A lysine on one helix of dihydroneopterin aldolase from Candidatus Kinetoplastibacterium anchored the starting nanobody in this run, hydrogen bonding to the backbone of CDR1 and CDR2. All structures and outcomes here are model predictions, with no experimental testing behind them.

Target sequence: MKFSRKILIHDLIIESSVGILEREINNKQQIKIAAILKLESSDTNIDDIKHVLDYRQVVEIITKITTSKHFGLIETLSYNISDELMNTFPEIISLKMTITKFNVFSNCKNISIEEKYYR

Starting nanobody, the first lead: QVQLVESGGGLVQAGGSLRLSCAASGNIRDFLRAGWYRQTPGSQRELVATILIATNGFAGNTNYVDSVKGRFTISGDNAKNTVYLQMSSLKPEDTAVYYCNLRKSGFSSDERYQYWGQGTQVTVSS

Here is the predicted structure of the unmutated complex.
């Protein structure tokens, strides 16, 4: 029986150094990262971690890249995470990355970017 | 700042084995990936193997260049801050200087976030 799989990382909260404003350059802030990984179709199901994409590695990659350096733009962070994931896991055929900043403006609850990446 | 020191190279006959070690002066768990690269004179440095550095103790994702699959194994020991390359069934074409690499981010071309050792020579005689 053929099936397709998605892996959904919902609301990963990370304390990170992002932004171009002076208050952002010197201070970390919480951001929220969500990712949807669409995987290749399969017809095999084996109960062994060696036979599936390990989503713990996905979270590890997101977290390490997000905390590796200062990113001026969350678009750049999104691209760097997605590029690493696509190179690490050939079975990802597309992924959607959503990154949210909070408290950007006093009259706006939050701002998100959403980018979809294809192989 | 991290310093990397490779060891375990040398002269070996075809079909033989070597184990390369790369000792890091810093905590390798701060890095995203470790890797081994090799270079012959007049050529660009080529990837041999990479391993995702896992912080929770389970095995990381590994990748190999096709020419070494089934013969080489990359591994790490977090307690010793050391990365290994076990090389088996060695061929004369494996002769090169082997370099250890650590990188922090997805910018593989960004030298500020990559660290390299001095290299160790591997020579495989026929």

That lysine was the target's Lys64. Nearby, the nanobody's Arg33 and Arg103 formed salt bridges with target Glu84. Numbering runs sequentially along each chain, and every substitution is in the nanobody.

## Trial 1

Arginine 29 to tyrosine, leucine 52 to methionine and alanine 59 to glutamine together reduced predicted binding. In the current lead, Arg29's backbone bonded to target Lys64, while Leu52 rested against target Gln57 and Ile61, and Ala59 grazed Gln57. The variant could not be placed reliably, leaving the cause open.

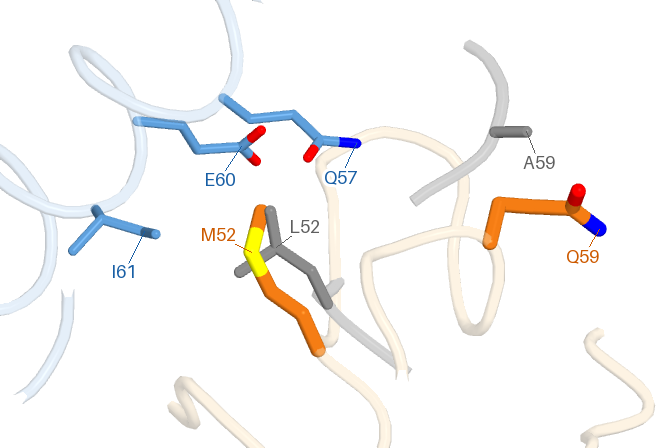
Leucine 52 to methionine and alanine 59 to glutamine near target Gln57, Glu60 and Ile61, with old side chains gray, new ones orange and target residues blue. Only one of the repeated predictions is pictured each time, with dashes for its possible hydrogen bonds; the text follows the consensus of the predictions, so the two can differ.

## Trial 2

Leucine 32 to arginine with phenylalanine 58 to tryptophan was predicted to diminish binding sharply. Leu32 had nestled among target Ile61, Lys64, Ile65 and Glu84, whereas Phe58 had no consistent contact. No dependable complex emerged. A charge may suit that largely greasy patch poorly, though the tryptophan could also have contributed.

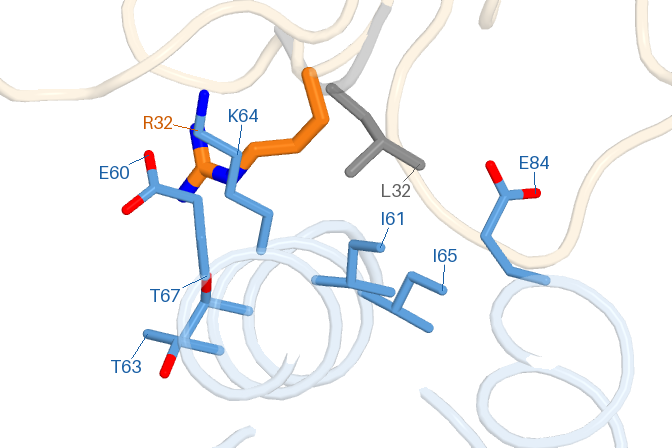
Leucine 32 to arginine, overlaid on the earlier pose, near target Ile61, Lys64 and Ile65.

## Trial 3

Alanine 54 to leucine and threonine 55 to arginine, both in CDR2, improved predicted binding. Ala54 had only brushed target Glu60, but leucine lay against both Gln57 and Glu60. Arg55 kept the backbone bond to Glu60 and traded threonine's side-chain bond for packing. Elsewhere, binder Asn63 gained a hydrogen bond to the backbone of target Asn87, while binder Leu32 lost some packing. Broader coverage of the helix may explain the gain. Both substitutions were carried forward.

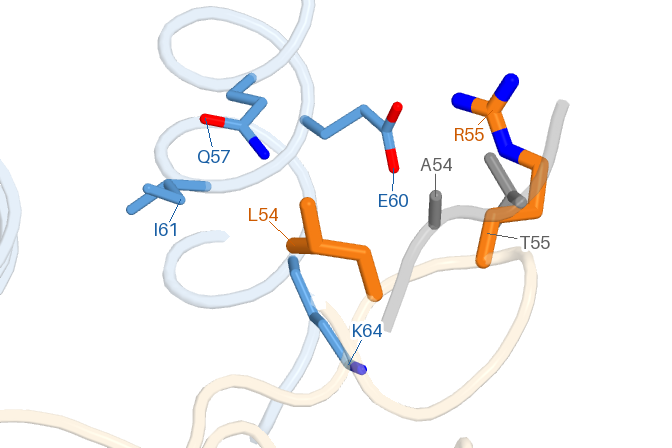
Alanine 54 to leucine and threonine 55 to arginine beside target Gln57 and Glu60.

## Trial 4

With serine 105 to alanine and phenylalanine 107 to tyrosine in CDR3, predicted binding was reduced. Ala105 settled against target Ile65, which serine had only skimmed. However, Tyr107 lost phenylalanine's packing on target Asn87 and its backbone bond to Asp83, perhaps outweighing that gain.

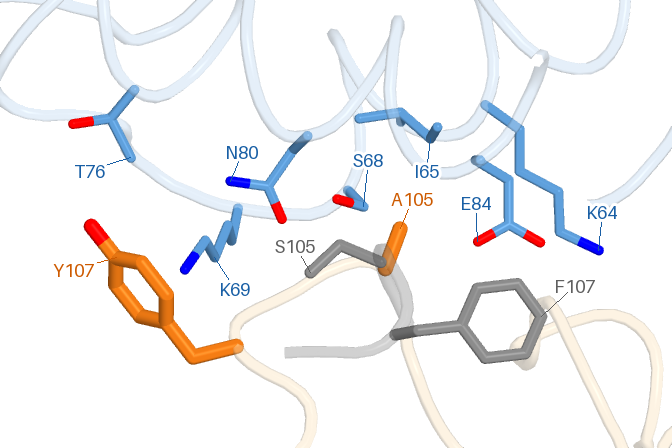
Serine 105 to alanine and phenylalanine 107 to tyrosine near target Ile65, Lys69 and Asn80.

## Trial 5

Phenylalanine 107 to arginine alone was predicted to diminish binding greatly. It removed the ring that lay against target Asn87, and the resulting pose was too uncertain to show what arginine did instead.

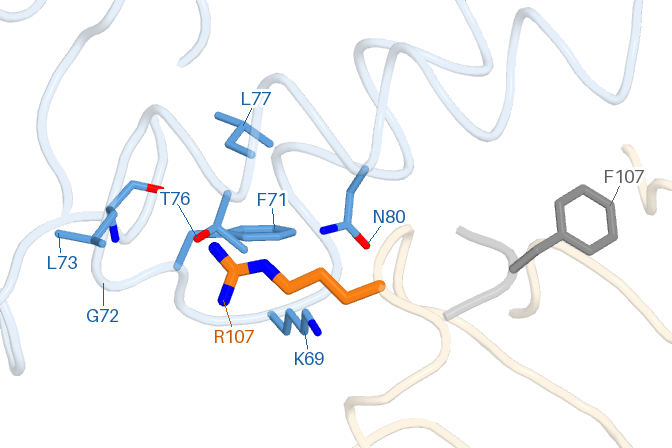
Phenylalanine 107 to arginine, overlaid on the earlier pose, near target Lys69, Phe71 and Asn80.

## Trial 6

Pairing phenylalanine 31 to valine with phenylalanine 107 to arginine left predicted binding far below the current lead's. Phe31 had bonded to target Lys64 through its backbone. The complex was again unreliable, and since Arg107 alone had done likewise, valine's own effect remained unclear.

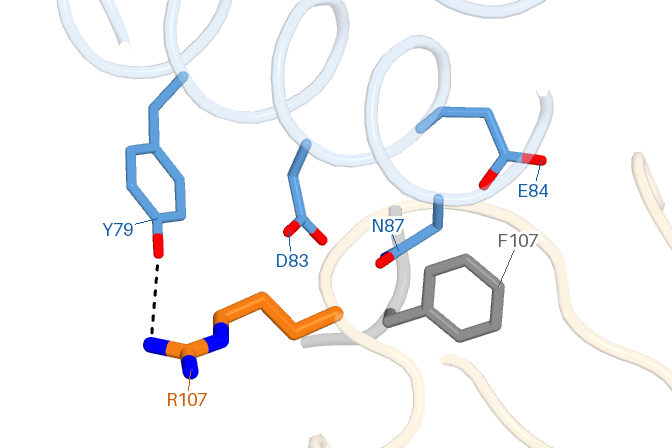
Phenylalanine 107 to arginine near target Tyr79, Asp83 and Asn87.

## Trial 7

Arginine 33 to asparagine in CDR1 greatly reduced predicted binding. Arginine had formed a salt bridge with target Glu84 and a hydrogen bond to Thr88. No credible pose remained, probably because the short, neutral asparagine offered neither the reach nor the charge.

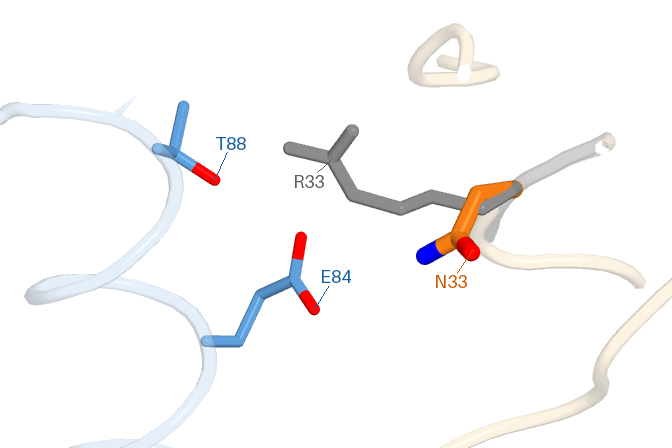
Arginine 33 to asparagine, overlaid on the earlier pose, beside target Glu84 and Thr88.

## Trial 8

Leucine 32 to lysine plus isoleucine 53 to tryptophan was predicted to diminish binding severely. Leu32 had contacted target Ile65 and Glu84, and Ile53's backbone had bonded to Lys64. Either the new charge or the bulky ring could have disturbed this area, but the model gave no trustworthy arrangement to inspect.

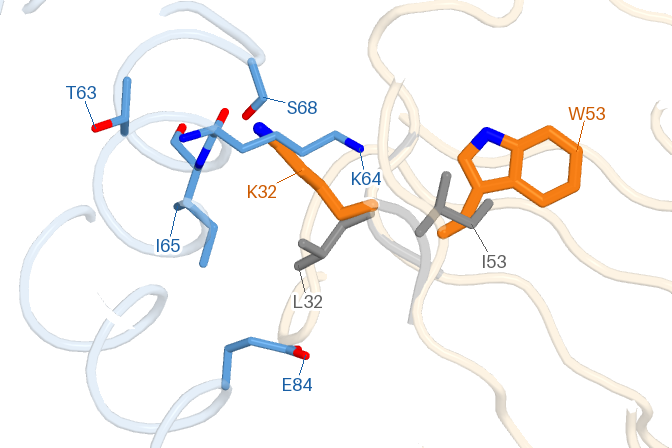
Leucine 32 to lysine and isoleucine 53 to tryptophan, overlaid on the earlier pose, around target Lys64 and Ile65.

## Trial 9

Predicted binding fell steeply with leucine 52 to tyrosine, lysine 104 to tyrosine and glycine 106 to glutamine. Leu52 had rested on target Ile61, while Lys104 grazed target Ser68 and Gly106 skimmed Asn80, Asp83 and Glu84. Added bulk may have crowded the interface, although the uncertain pose could not confirm this.

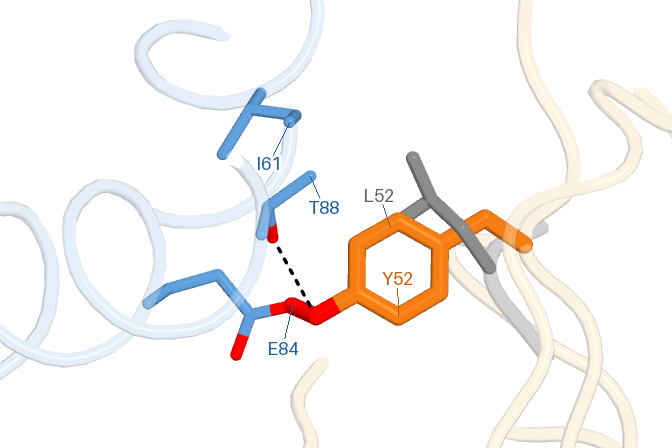
Leucine 52 to tyrosine near target Ile61, Glu84 and Thr88.

## Trial 10

Arginine 33 to leucine, leucine 52 to threonine and phenylalanine 107 to tyrosine strongly reduced predicted binding. The original side chains had engaged target Glu84, Ile61 and Asn87, respectively, and the variant found no convincing placement. Losing Arg33's charge was a plausible contributor, given trial 7.

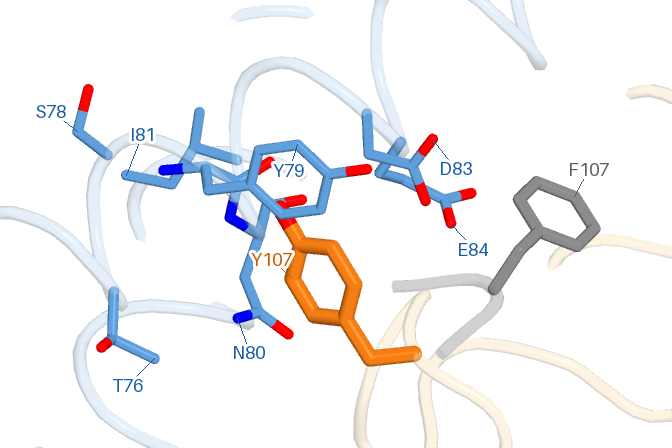
Phenylalanine 107 to tyrosine, overlaid on the earlier pose, near target Tyr79, Asn80 and Asp83.

## Trial 11

Serine 105 to threonine, glycine 106 to alanine and phenylalanine 107 to arginine were together predicted to boost binding. Where serine and glycine had made only glancing contact, Thr105 hydrogen bonded to target Ser68 and Ala106 fitted against Ile65 and Asn80. Arg107 exchanged phenylalanine's contacts for a salt bridge with target Asp83.

The same arginine had fared badly alone, so its value apparently depended on its neighbors. Branched threonine and less flexible alanine may have steadied the loop and aimed the charge. All three were carried forward.

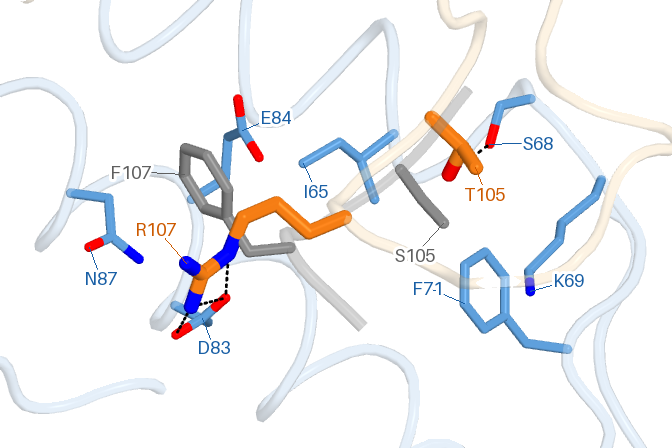
Phenylalanine 107 to arginine and serine 105 to threonine near target Ser68 and Asp83.

## Trial 12

Arginine 107 to tyrosine reduced predicted binding. The ring lay along target Tyr79, Asn80 and Asp83, but a hydrogen bond replaced the salt bridge to Asp83. Binder Thr105 also lost its bond to target Ser68. In this version of the loop, charge pairing seemed worth more than aromatic packing.

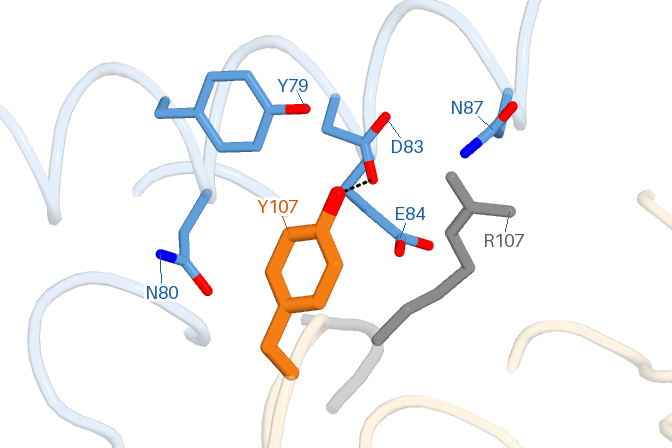
Arginine 107 to tyrosine beside target Tyr79, Asn80 and Asp83.

## Trial 13

Leucine 54 to valine, arginine 103 to asparagine and threonine 105 to histidine were predicted to diminish binding markedly. They replaced the residues that covered target Gln57 and Glu60, paired with Glu84 and bonded to Ser68, respectively. With no reliable pose, the loss could not be apportioned.

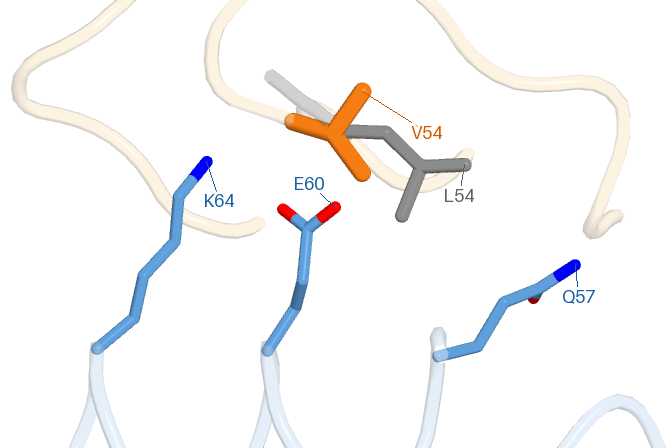
Leucine 54 to valine, overlaid on the earlier pose, near target Gln57 and Glu60.

## Trial 14

After arginine 55 to serine, predicted binding was improved. Serine retained the backbone bond to target Glu60 and added a side-chain hydrogen bond, like the original threonine. Arginine had lain against that glutamate without forming a salt bridge, so a short hydroxyl was probably the better partner. Binder Ala106 lost contact with target Ile65. Ser55 was carried forward.

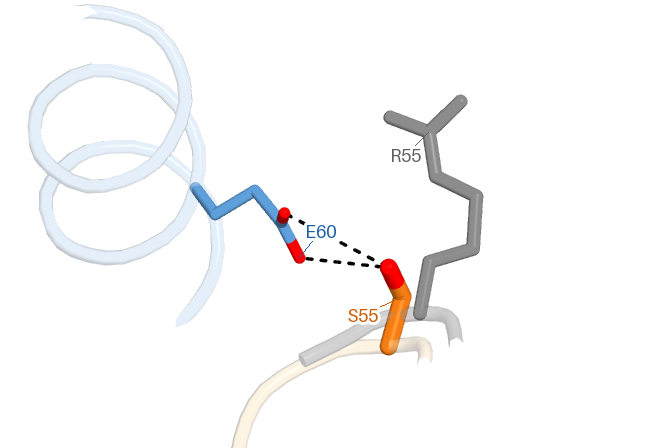
Arginine 55 to serine beside target Glu60.

## Trial 15

Combining arginine 33 to lysine, serine 55 to isoleucine and arginine 107 to isoleucine greatly reduced predicted binding. Lys33 kept the salt bridge to target Glu84 but lost the bond to Thr88. The isoleucines offered packing in place of the side-chain bond to target Glu60 and the salt bridge to Asp83. Binder Arg103 and Thr105 also lost their polar links, suggesting that nonpolar contact could not replace this network.

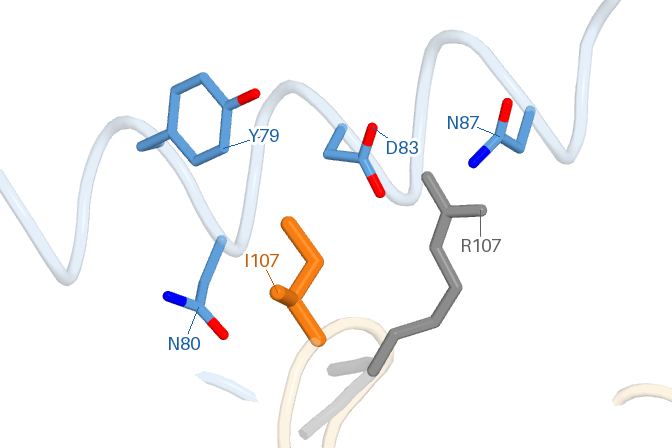
Arginine 107 to isoleucine near target Tyr79, Asn80 and Asp83.

## Trial 16

Arginine 33 to tyrosine, leucine 54 to alanine and serine 55 to threonine were predicted to diminish binding substantially. Tyr33 hydrogen bonded to target Glu84 and Thr88 but could not form a salt bridge. Ala54 no longer reached target Gln57, while Thr55 preserved serine's bonds to Glu60. Binder contacts with target Asn87 and Ser68 also lapsed. The lost charge and smaller side chain at 54 were plausible causes, though neither was isolated.

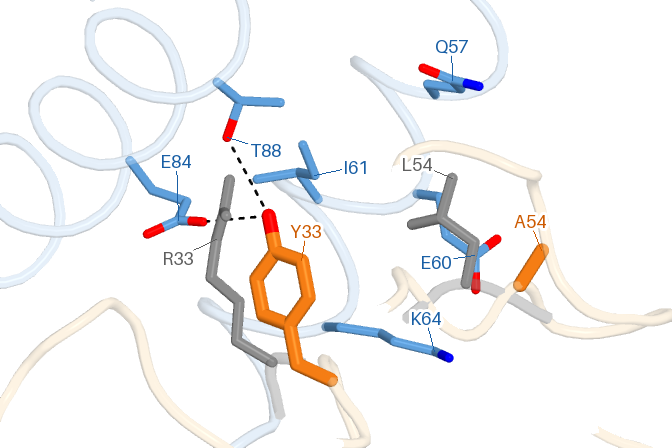
Arginine 33 to tyrosine and leucine 54 to alanine near target Gln57, Glu60, Glu84 and Thr88.

## Trial 17

With alanine 59 to asparagine and threonine 105 to valine, predicted binding was sharply reduced. Asn59, like alanine, hardly met target Gln57. Valine, similar to threonine in shape but lacking its hydroxyl, lost the bond to target Ser68 and leaned on Lys69. That missing bond may have mattered, though asparagine could also have altered CDR2.

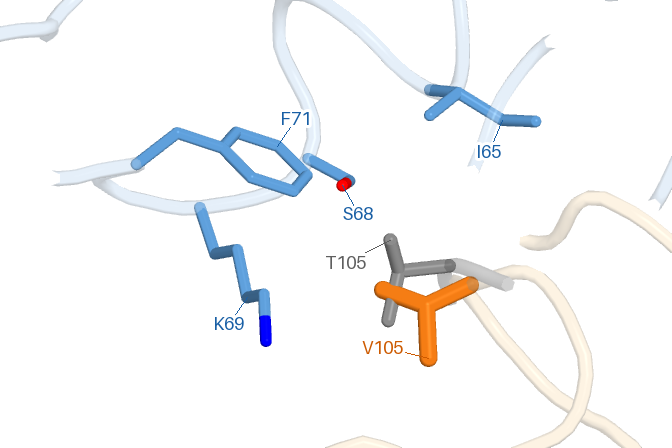
Threonine 105 to valine near target Ser68 and Lys69.

## What the target wants

The best design came from trial 14, with predicted binding far better than the start's and a confidently modelled interface. It carried the new residues Leu54, Ser55, Thr105, Ala106 and Arg107.

Final sequence: QVQLVESGGGLVQAGGSLRLSCAASGNIRDFLRAGWYRQTPGSQRELVATILILSNGFAGNTNYVDSVKGRFTISGDNAKNTVYLQMSSLKPEDTAVYYCNLRKTARSSDERYQYWGQGTQVTVSS

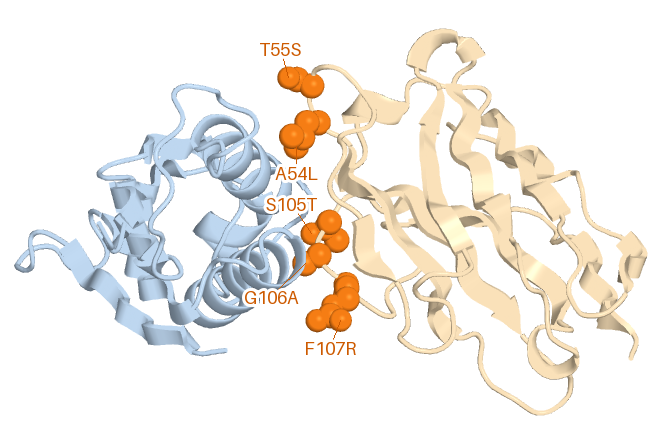
The whole final complex, with the target pale blue, the binder pale orange and side chains that differ from the start as orange spheres.

The predictions favor arginines at binder positions 33 and 103 facing target Glu84, with Arg33 also reaching Thr88. They favor another at 107 for target Asp83, but only alongside the changed neighbors: Thr105, bonding to target Ser68, and the small Ala106, against Asn80.

On the helix bearing target Lys64, the favored design keeps its backbone bonds from binder positions 29, 31 and 53. Leucines at 32, 52 and 54 cover target Ile65, Ile61 and Gln57, and a small hydroxyl at 55 meets Glu60.

The predictions argue against replacing Arg33 or introducing Arg107 on its own. More tentatively, because these changes came in combinations, they disfavor charge at 32, added bulk at 52, 53 or 106, and trading polar contacts at 55, 105 or 107 for purely nonpolar ones.